The target is a nucleotidyltransferase domain-containing protein from Bacteroidota.

Target sequence: MKSPITMDSILQTLHNSLPALKSKYPLQTLGVYGSYSRGEETTNSDLDIVYETLPNTYLTLHNFLSLQQDLNQITQLKIDLVNKKYMNDVVWLTAQKDVVYV

Starting antibody Fv, numbered sequentially along each chain: VH: EVQLQESGPSLVKPSQTLSLTCSVTGDSITDNLWSWIRKFPGNKLEYMGYIKRKHSILYHPSLKSRISITRDTSKNQYYLQLNSVTTEDTATYYCARLDKGYWGQGTSVTVSS VL: DIVLTQSPATLSVTPGDSVSLSCRASQSVGNDLHWYQQKSHESPRLLIKYATTLQSGIPSRFSGSGSGTDFTLSINSVETEDFGMYFCQQSYDELPTFGGGTKLEIK

Modelled complex:
Amino acid sequence: MKSPITMDSILQTLHNSLPALKSKYPLQTLGVYGSYSRGEETTNSDLDIVYETLPNTYLTLHNFLSLQQDLNQITQLKIDLVNKKYMNDVVWLTAQKDVVYV
Amino acid sequence: EVQLQESGPSLVKPSQTLSLTCSVTGDSITDNLWSWIRKFPGNKLEYMGYIKRKHSILYHPSLKSRISITRDTSKNQYYLQLNSVTTEDTATYYCARLDKGYWGQGTSVTVSS
Amino acid sequence: DIVLTQSPATLSVTPGDSVSLSCRASQSVGNDLHWYQQKSHESPRLLIKYATTLQSGIPSRFSGSGSGTDFTLSINSVETEDFGMYFCQQSYDELPTFGGGTKLEIK
């Protein structure tokens, strides 16, 4: 039987995986925003995730794509992954009101 | 077989918003990195940003306060919006799928009074 | 950002000369360095991918070498259709960047 995917289950899954993710990637923060964080998601909604890296670090392109794939495997959802450093500033002002950090 | 084509105005006044469209045929824009790149007078190239999914977007830090890249998957198009342009934004704008070396033919945009 | 510095800015040569164009990265990019040619009124054309891999349809007089921070594009026996702009581009970082370019012109 397919389990329902809820914001609480997503956050729990990510929280349990966070130590492994931080050992593999230089992540400072990992947050969920967008439709899932507002309770507006549909069955085809992407999971919007924003991250920050540790100071004076960044992901290679390969590591970025790998992180997106790992998050897809962990959550079984399509992932929209973005580095806060490269976000549009206006978009971040909106997203930061909704973001739920793991 | 993948083709990218830029379209939009060739002249924009300072302080206005530049809006460009990239029409893609031969591939779906629902995945992979779809980029905007510009070439200034004097032949300097600047990577502006990409869209991968609706919200998987990267912007060059110098542009992040005034740039937006969006898409319409039903039209297989993606878009560049650059706010508050100045004459320093005069350039040829390219859409590209950089990992494959696919570029549009470019569209020349002049920002002038 | 990873800064790519190309030198020289301009090369003036006679057809038949052999030339080398340099690209230096501000930090190691492994082999994730690519070379483009752009002639007047054309889109950039990918010549070399991953520092050394010649792309299909590119003449064998073009070659690439280097890794890490120092890269070279070589053209053996320049032909008249070769002059134009040459750019290096890195894909190591999430943010791709381009070098400032080298203009290859006929003397």

All structures here were modeled, so every effect on binding is a prediction, not a measurement.

## Variant 1

VH S56P with VL Y92L was predicted to make a worse binder than the starting design. No reliable binding pose emerged, leaving only the old contacts to interpret. VH S56 had hydrogen-bonded to target D80 and the L81 backbone, which proline cannot do through its side chain. VL Y92 had rested against target T60.

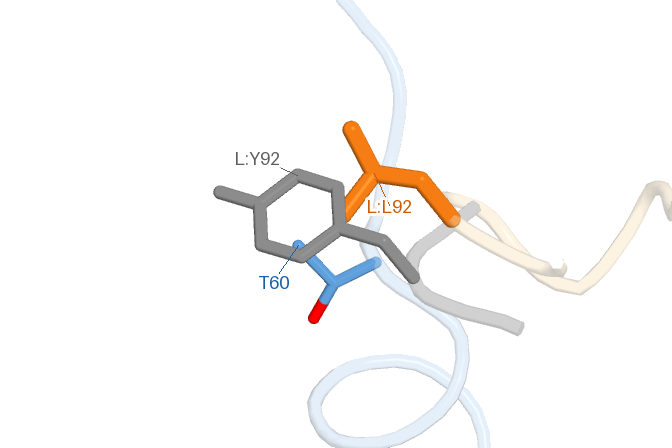
VL Y92L near target T60, overlaid on the earlier pose, with the old side chain gray, the new one orange and target residues blue. Dashes in these pictures mark polar contacts in a single prediction; only those that persist from model to model count as bonds in the text.

## Variant 2

Predicted binding after VH R53K/K54N was worse than the starting design's, again without a dependable pose. VH R53 had formed a salt bridge with target D46, while VH K54 only grazed D80. Removing positive charge near these aspartates may have hurt.

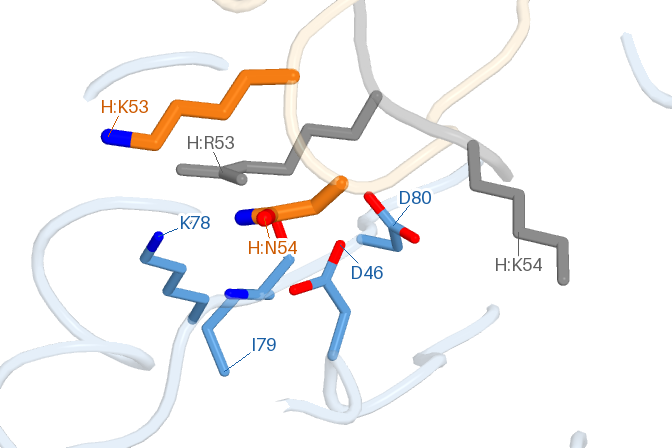
VH R53K/K54N overlaid on the earlier pose near target D46, K78 and D80.

## Variant 3

VH Y59F with VL S91P compromised predicted affinity and left the pose uncertain. Phenylalanine could have kept VH Y59's backbone bond to target Y86, and VL S91 had only brushed target L61, so the old contacts explain little.

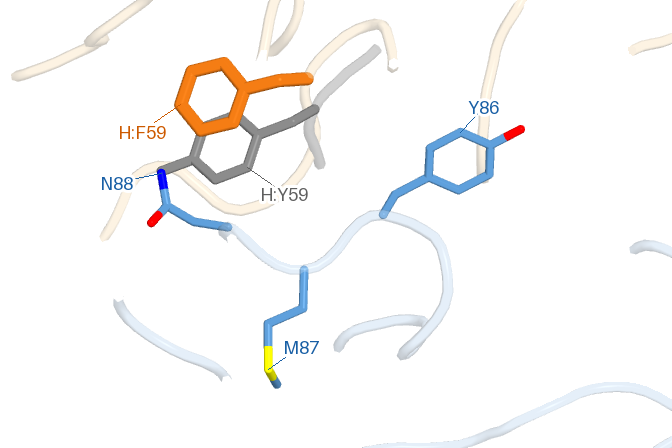
VH Y59F beside target Y86, M87 and N88.

## Variant 4

Calculations indicated that VH S56I with VL D93S disfavored complex formation, and the pose was unresolved. Isoleucine lacks the hydroxyl that VH S56 offered the target strand, while serine had less to lay against target Y58 than VL D93 did.

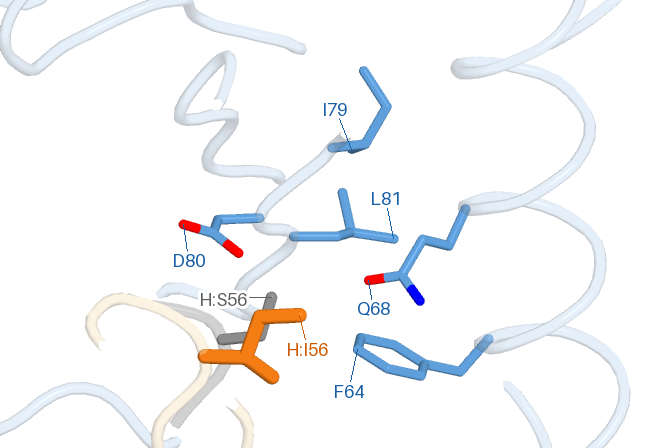
VH S56I near target Q68, D80 and L81.

## Variant 5

With VH S56K and VL D93E, modeled target engagement faded. No trustworthy pose resulted, although lysine might have complemented target D80 and glutamate preserved the VL charge. Fit at VH 56 may have mattered more than charge.

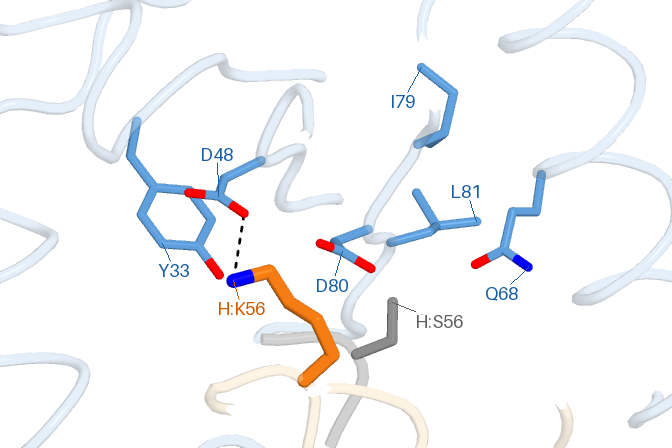
VH S56K near target D48, D80 and L81.

## Variant 6

VH R53N/S56N was expected to be a worse binder and had no clear pose. Asparagine can hydrogen-bond, but it could not replace the salt bridge to target D46 and may have been too large for the serine's place beside L81.

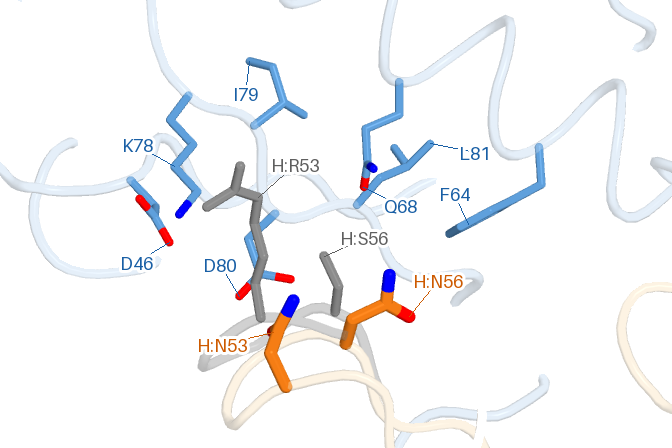
VH R53N/S56N near target D46, D80 and L81.

## Variant 7

Modeled binding after VH L33S/R53P fell below the starting design's, with no settled pose. VH L33 had only skimmed target L61. Proline removed the charge facing target D46 and may also have distorted CDR-H2.

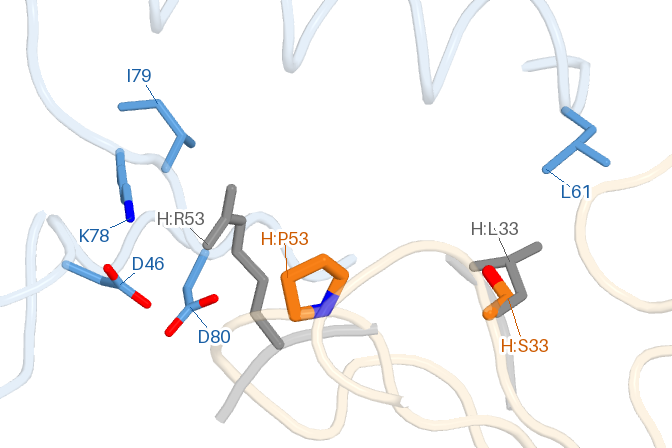
VH L33S/R53P overlaid on the earlier pose near target D46, L61 and D80.

## Variant 8

Expected affinity dropped with VH H55F/L58Y, and the pose was unreliable. VH H55 had sat against target D48 and D80, poor partners for a nonpolar ring. Tyrosine may have been too bulky where VH L58 met target Y86.

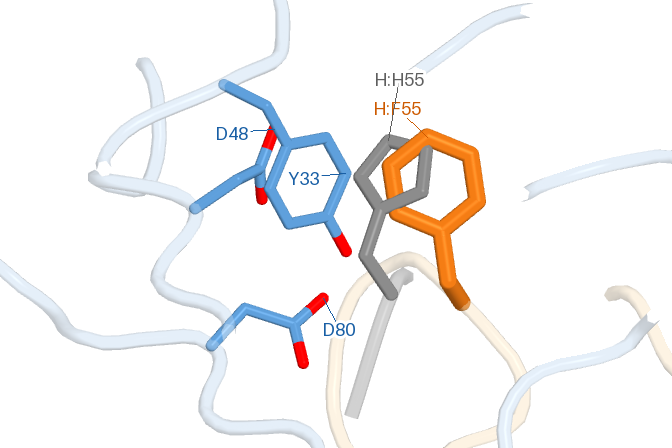
VH H55F near target Y33, D48 and D80.

## Variant 9

In the calculations, VH S56N with VL E94F disfavored the complex and yielded no credible pose. Besides altering the serine at the target strand, it removed VL E94's hydrogen bonds to target Y51 and N83, which a phenyl ring cannot supply.

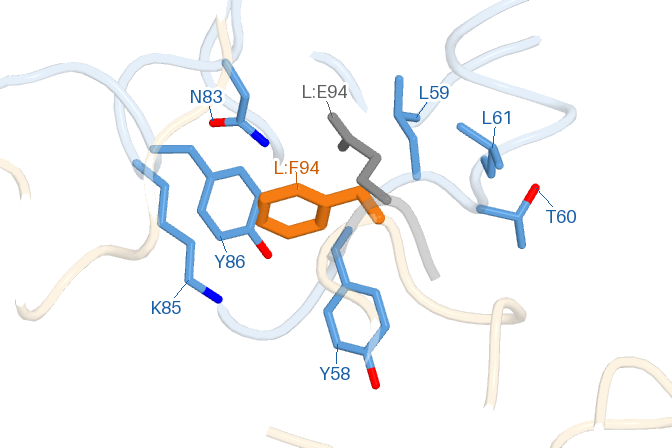
VL E94F overlaid on the earlier pose near target L59, N83 and Y86.

## Variant 10

Predicted engagement weakened with VH L33K and VL E94D, and placement was uncertain. Aspartate kept the charge but may have fallen short of target Y51 and N83. Lysine introduced a charge near hydrophobic target L61.

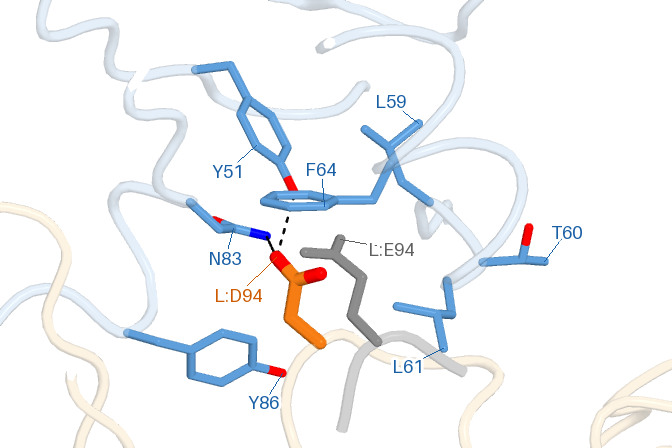
VL E94D near target Y51, N83 and Y86.

## Variant 11

VH S56G/L58R was predicted to be a worse binder, with no convincing pose. Glycine dropped the hydroxyl facing target D80 and L81, and arginine replaced a nonpolar contact with target Y86. Either could have been responsible.

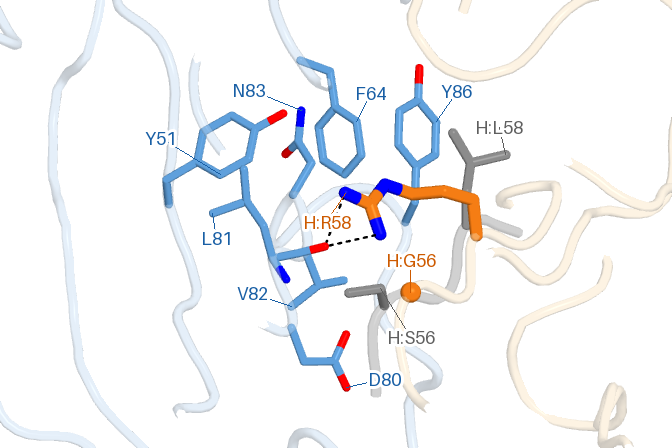
VH S56G/L58R near target D80, L81 and Y86.

## Variant 12

Predicted binding after VH K52F/H55R was better than the starting design's. VH F52 kept the lysine's contacts with target L65 and Q68 and added F64, suiting that largely hydrophobic helix face. Where histidine had merely rested against target D48 and D80, VH R55 formed salt bridges with both, plus a backbone hydrogen bond to D80.

Both changes plausibly helped, though VL E94 lost touch with target Y86. This became the current lead.

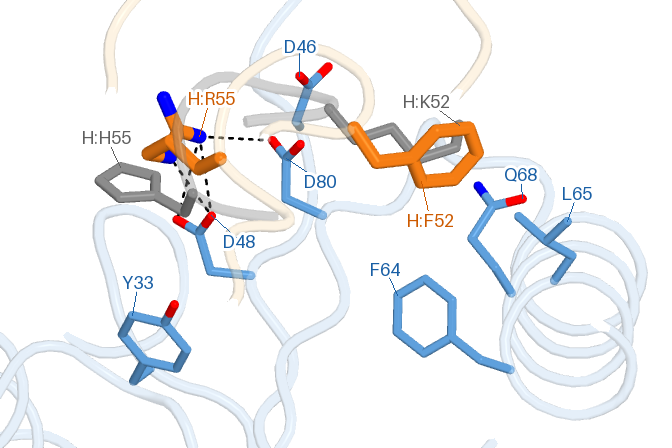
VH K52F/H55R near target D48, F64, L65, Q68 and D80.

## Variant 13

VH F52V/S56W sharply compromised predicted affinity relative to the current lead, and no reliable pose remained. Valine probably could not span target F64, L65 and Q68 as phenylalanine had. Tryptophan put a large ring where serine had bonded to the target L81 backbone. Neither change was kept.

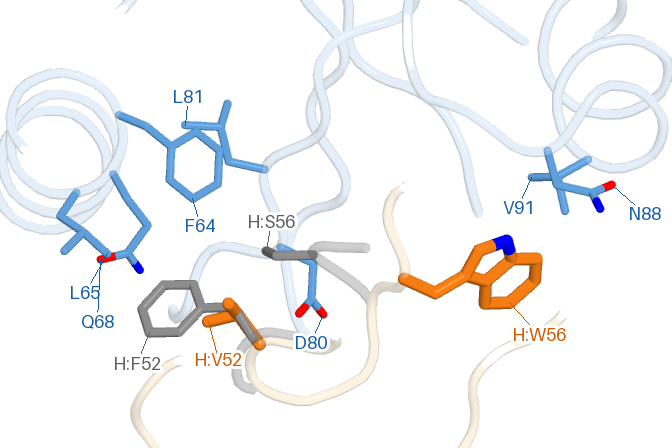
VH F52V/S56W overlaid on the earlier pose near target F64, L65, Q68 and L81.

## Variant 14

Calculations indicated that VH L58V with VL D93W favored complex formation over the current lead. Valine preserved the contact with target Y86. VL W93 gave up the aspartate's hydrogen bond to Y86 but spread beyond target Y58 onto L59 and T60, suggesting that this loop welcomed a broad ring.

Elsewhere, VL Y92 gained a backbone bond to target L61 and VL E94 regained Y86, while VH F52 lost F64 and VL Q27 lost its hydrogen bond to Y58. Both changes entered the current lead, their separate contributions unknown.

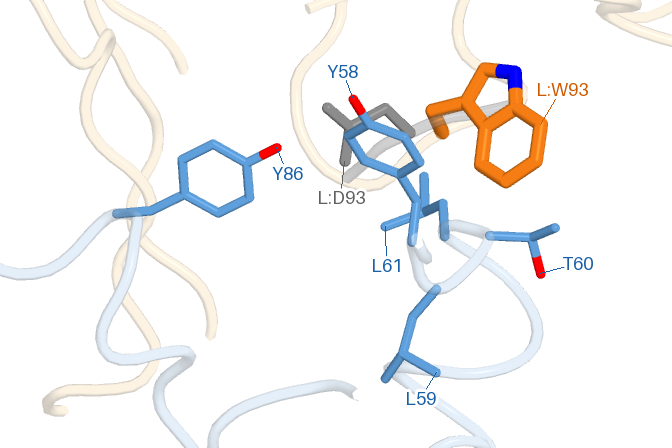
VL D93W beside target Y58, L59, T60 and Y86.

## Variant 15

With VH K100G and VL Q27L, modeled engagement intensified greatly over the current lead. Leucine lay against target Y58 as glutamine had, offering that ring a more hydrophobic partner. Neither residue at VH 100 made a lasting target contact.

VH L33 shifted from target L61 to L65, VH K54 gained a backbone bond to D80, and VH S56 lost a bond to Q68. These contacts do not readily explain so large a gain. Both changes joined the current lead.

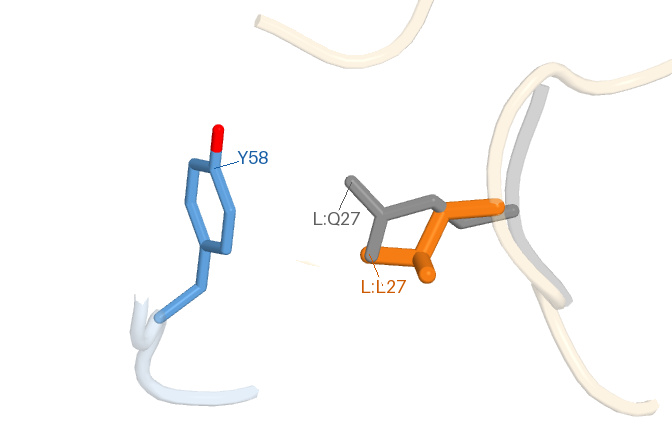
VL Q27L beside target Y58.

## Variant 16

VH S56F/Y59L was predicted to be a far worse binder than the current lead. VH F56 touched target F64, L65, Q68 and L81 but lost the serine's hydrogen bond to the L81 backbone. VH L59 kept the tyrosine's contacts with target Y86 and N88.

Although VH Y50 gained target F64, VH L33 lost L65, VH F52 lost Q68 and VH K54 lost its D80 bond. The new ring may have displaced its neighbors, and the pair was not kept.

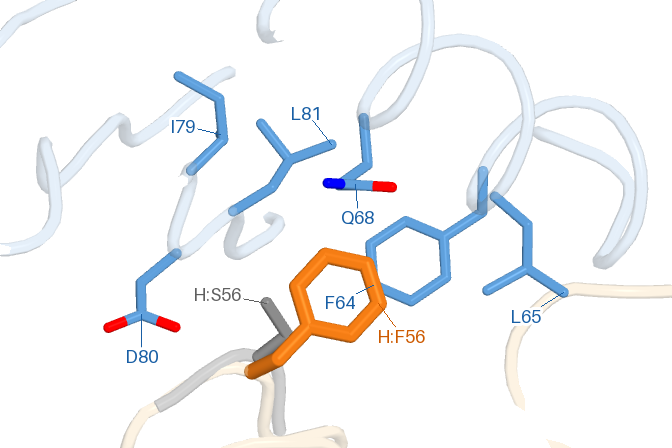
VH S56F near target F64, L65, Q68 and L81.

## What the predictions favor

The best design was variant 15, carrying VH K52F/H55R/L58V/K100G and VL Q27L/D93W. It had a confidently modeled interface and was predicted to bind far better than the start.

Final sequence: VH: EVQLQESGPSLVKPSQTLSLTCSVTGDSITDNLWSWIRKFPGNKLEYMGYIFRKRSIVYHPSLKSRISITRDTSKNQYYLQLNSVTTEDTATYYCARLDGGYWGQGTSVTVSS VL: DIVLTQSPATLSVTPGDSVSLSCRASLSVGNDLHWYQQKSHESPRLLIKYATTLQSGIPSRFSGSGSGTDFTLSINSVETEDFGMYFCQQSYWELPTFGGGTKLEIK

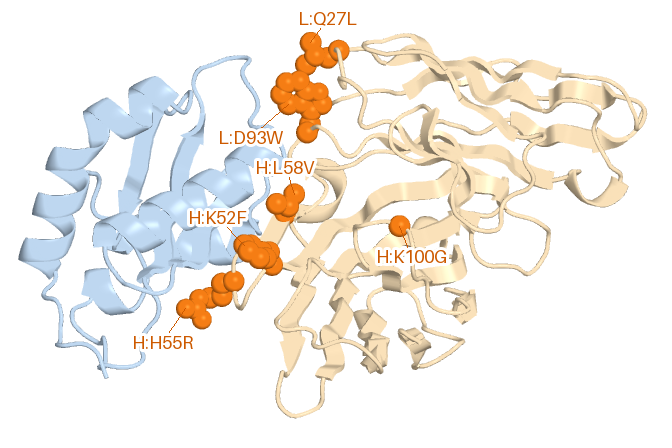
The final complex, target pale blue and binder pale orange, with changed side chains as orange spheres.

The predictions favored arginines at VH 53 and 55 facing target D46, D48 and D80, with a small serine at VH 56 bonding to the L81 backbone. Nonpolar surfaces suited phenylalanine at VH 52 against target L65, and compact valine at VH 58 against F64 and Y86.

On VL, the models preferred leucine at 27 and tryptophan at 93 around target Y58, and glutamate at 94 reaching Y51 and N83. VH Y59 and framework VH K64, both retained, held target residues 85 to 89 through backbone bonds and the lysine's salt bridge to D89.

The predictions argued against replacing VH S56, VH R53 or VL E94, or placing large residues at VH 58, since every such variant fared worse. Changes always came in pairs, however, so each single-position preference remains an inference.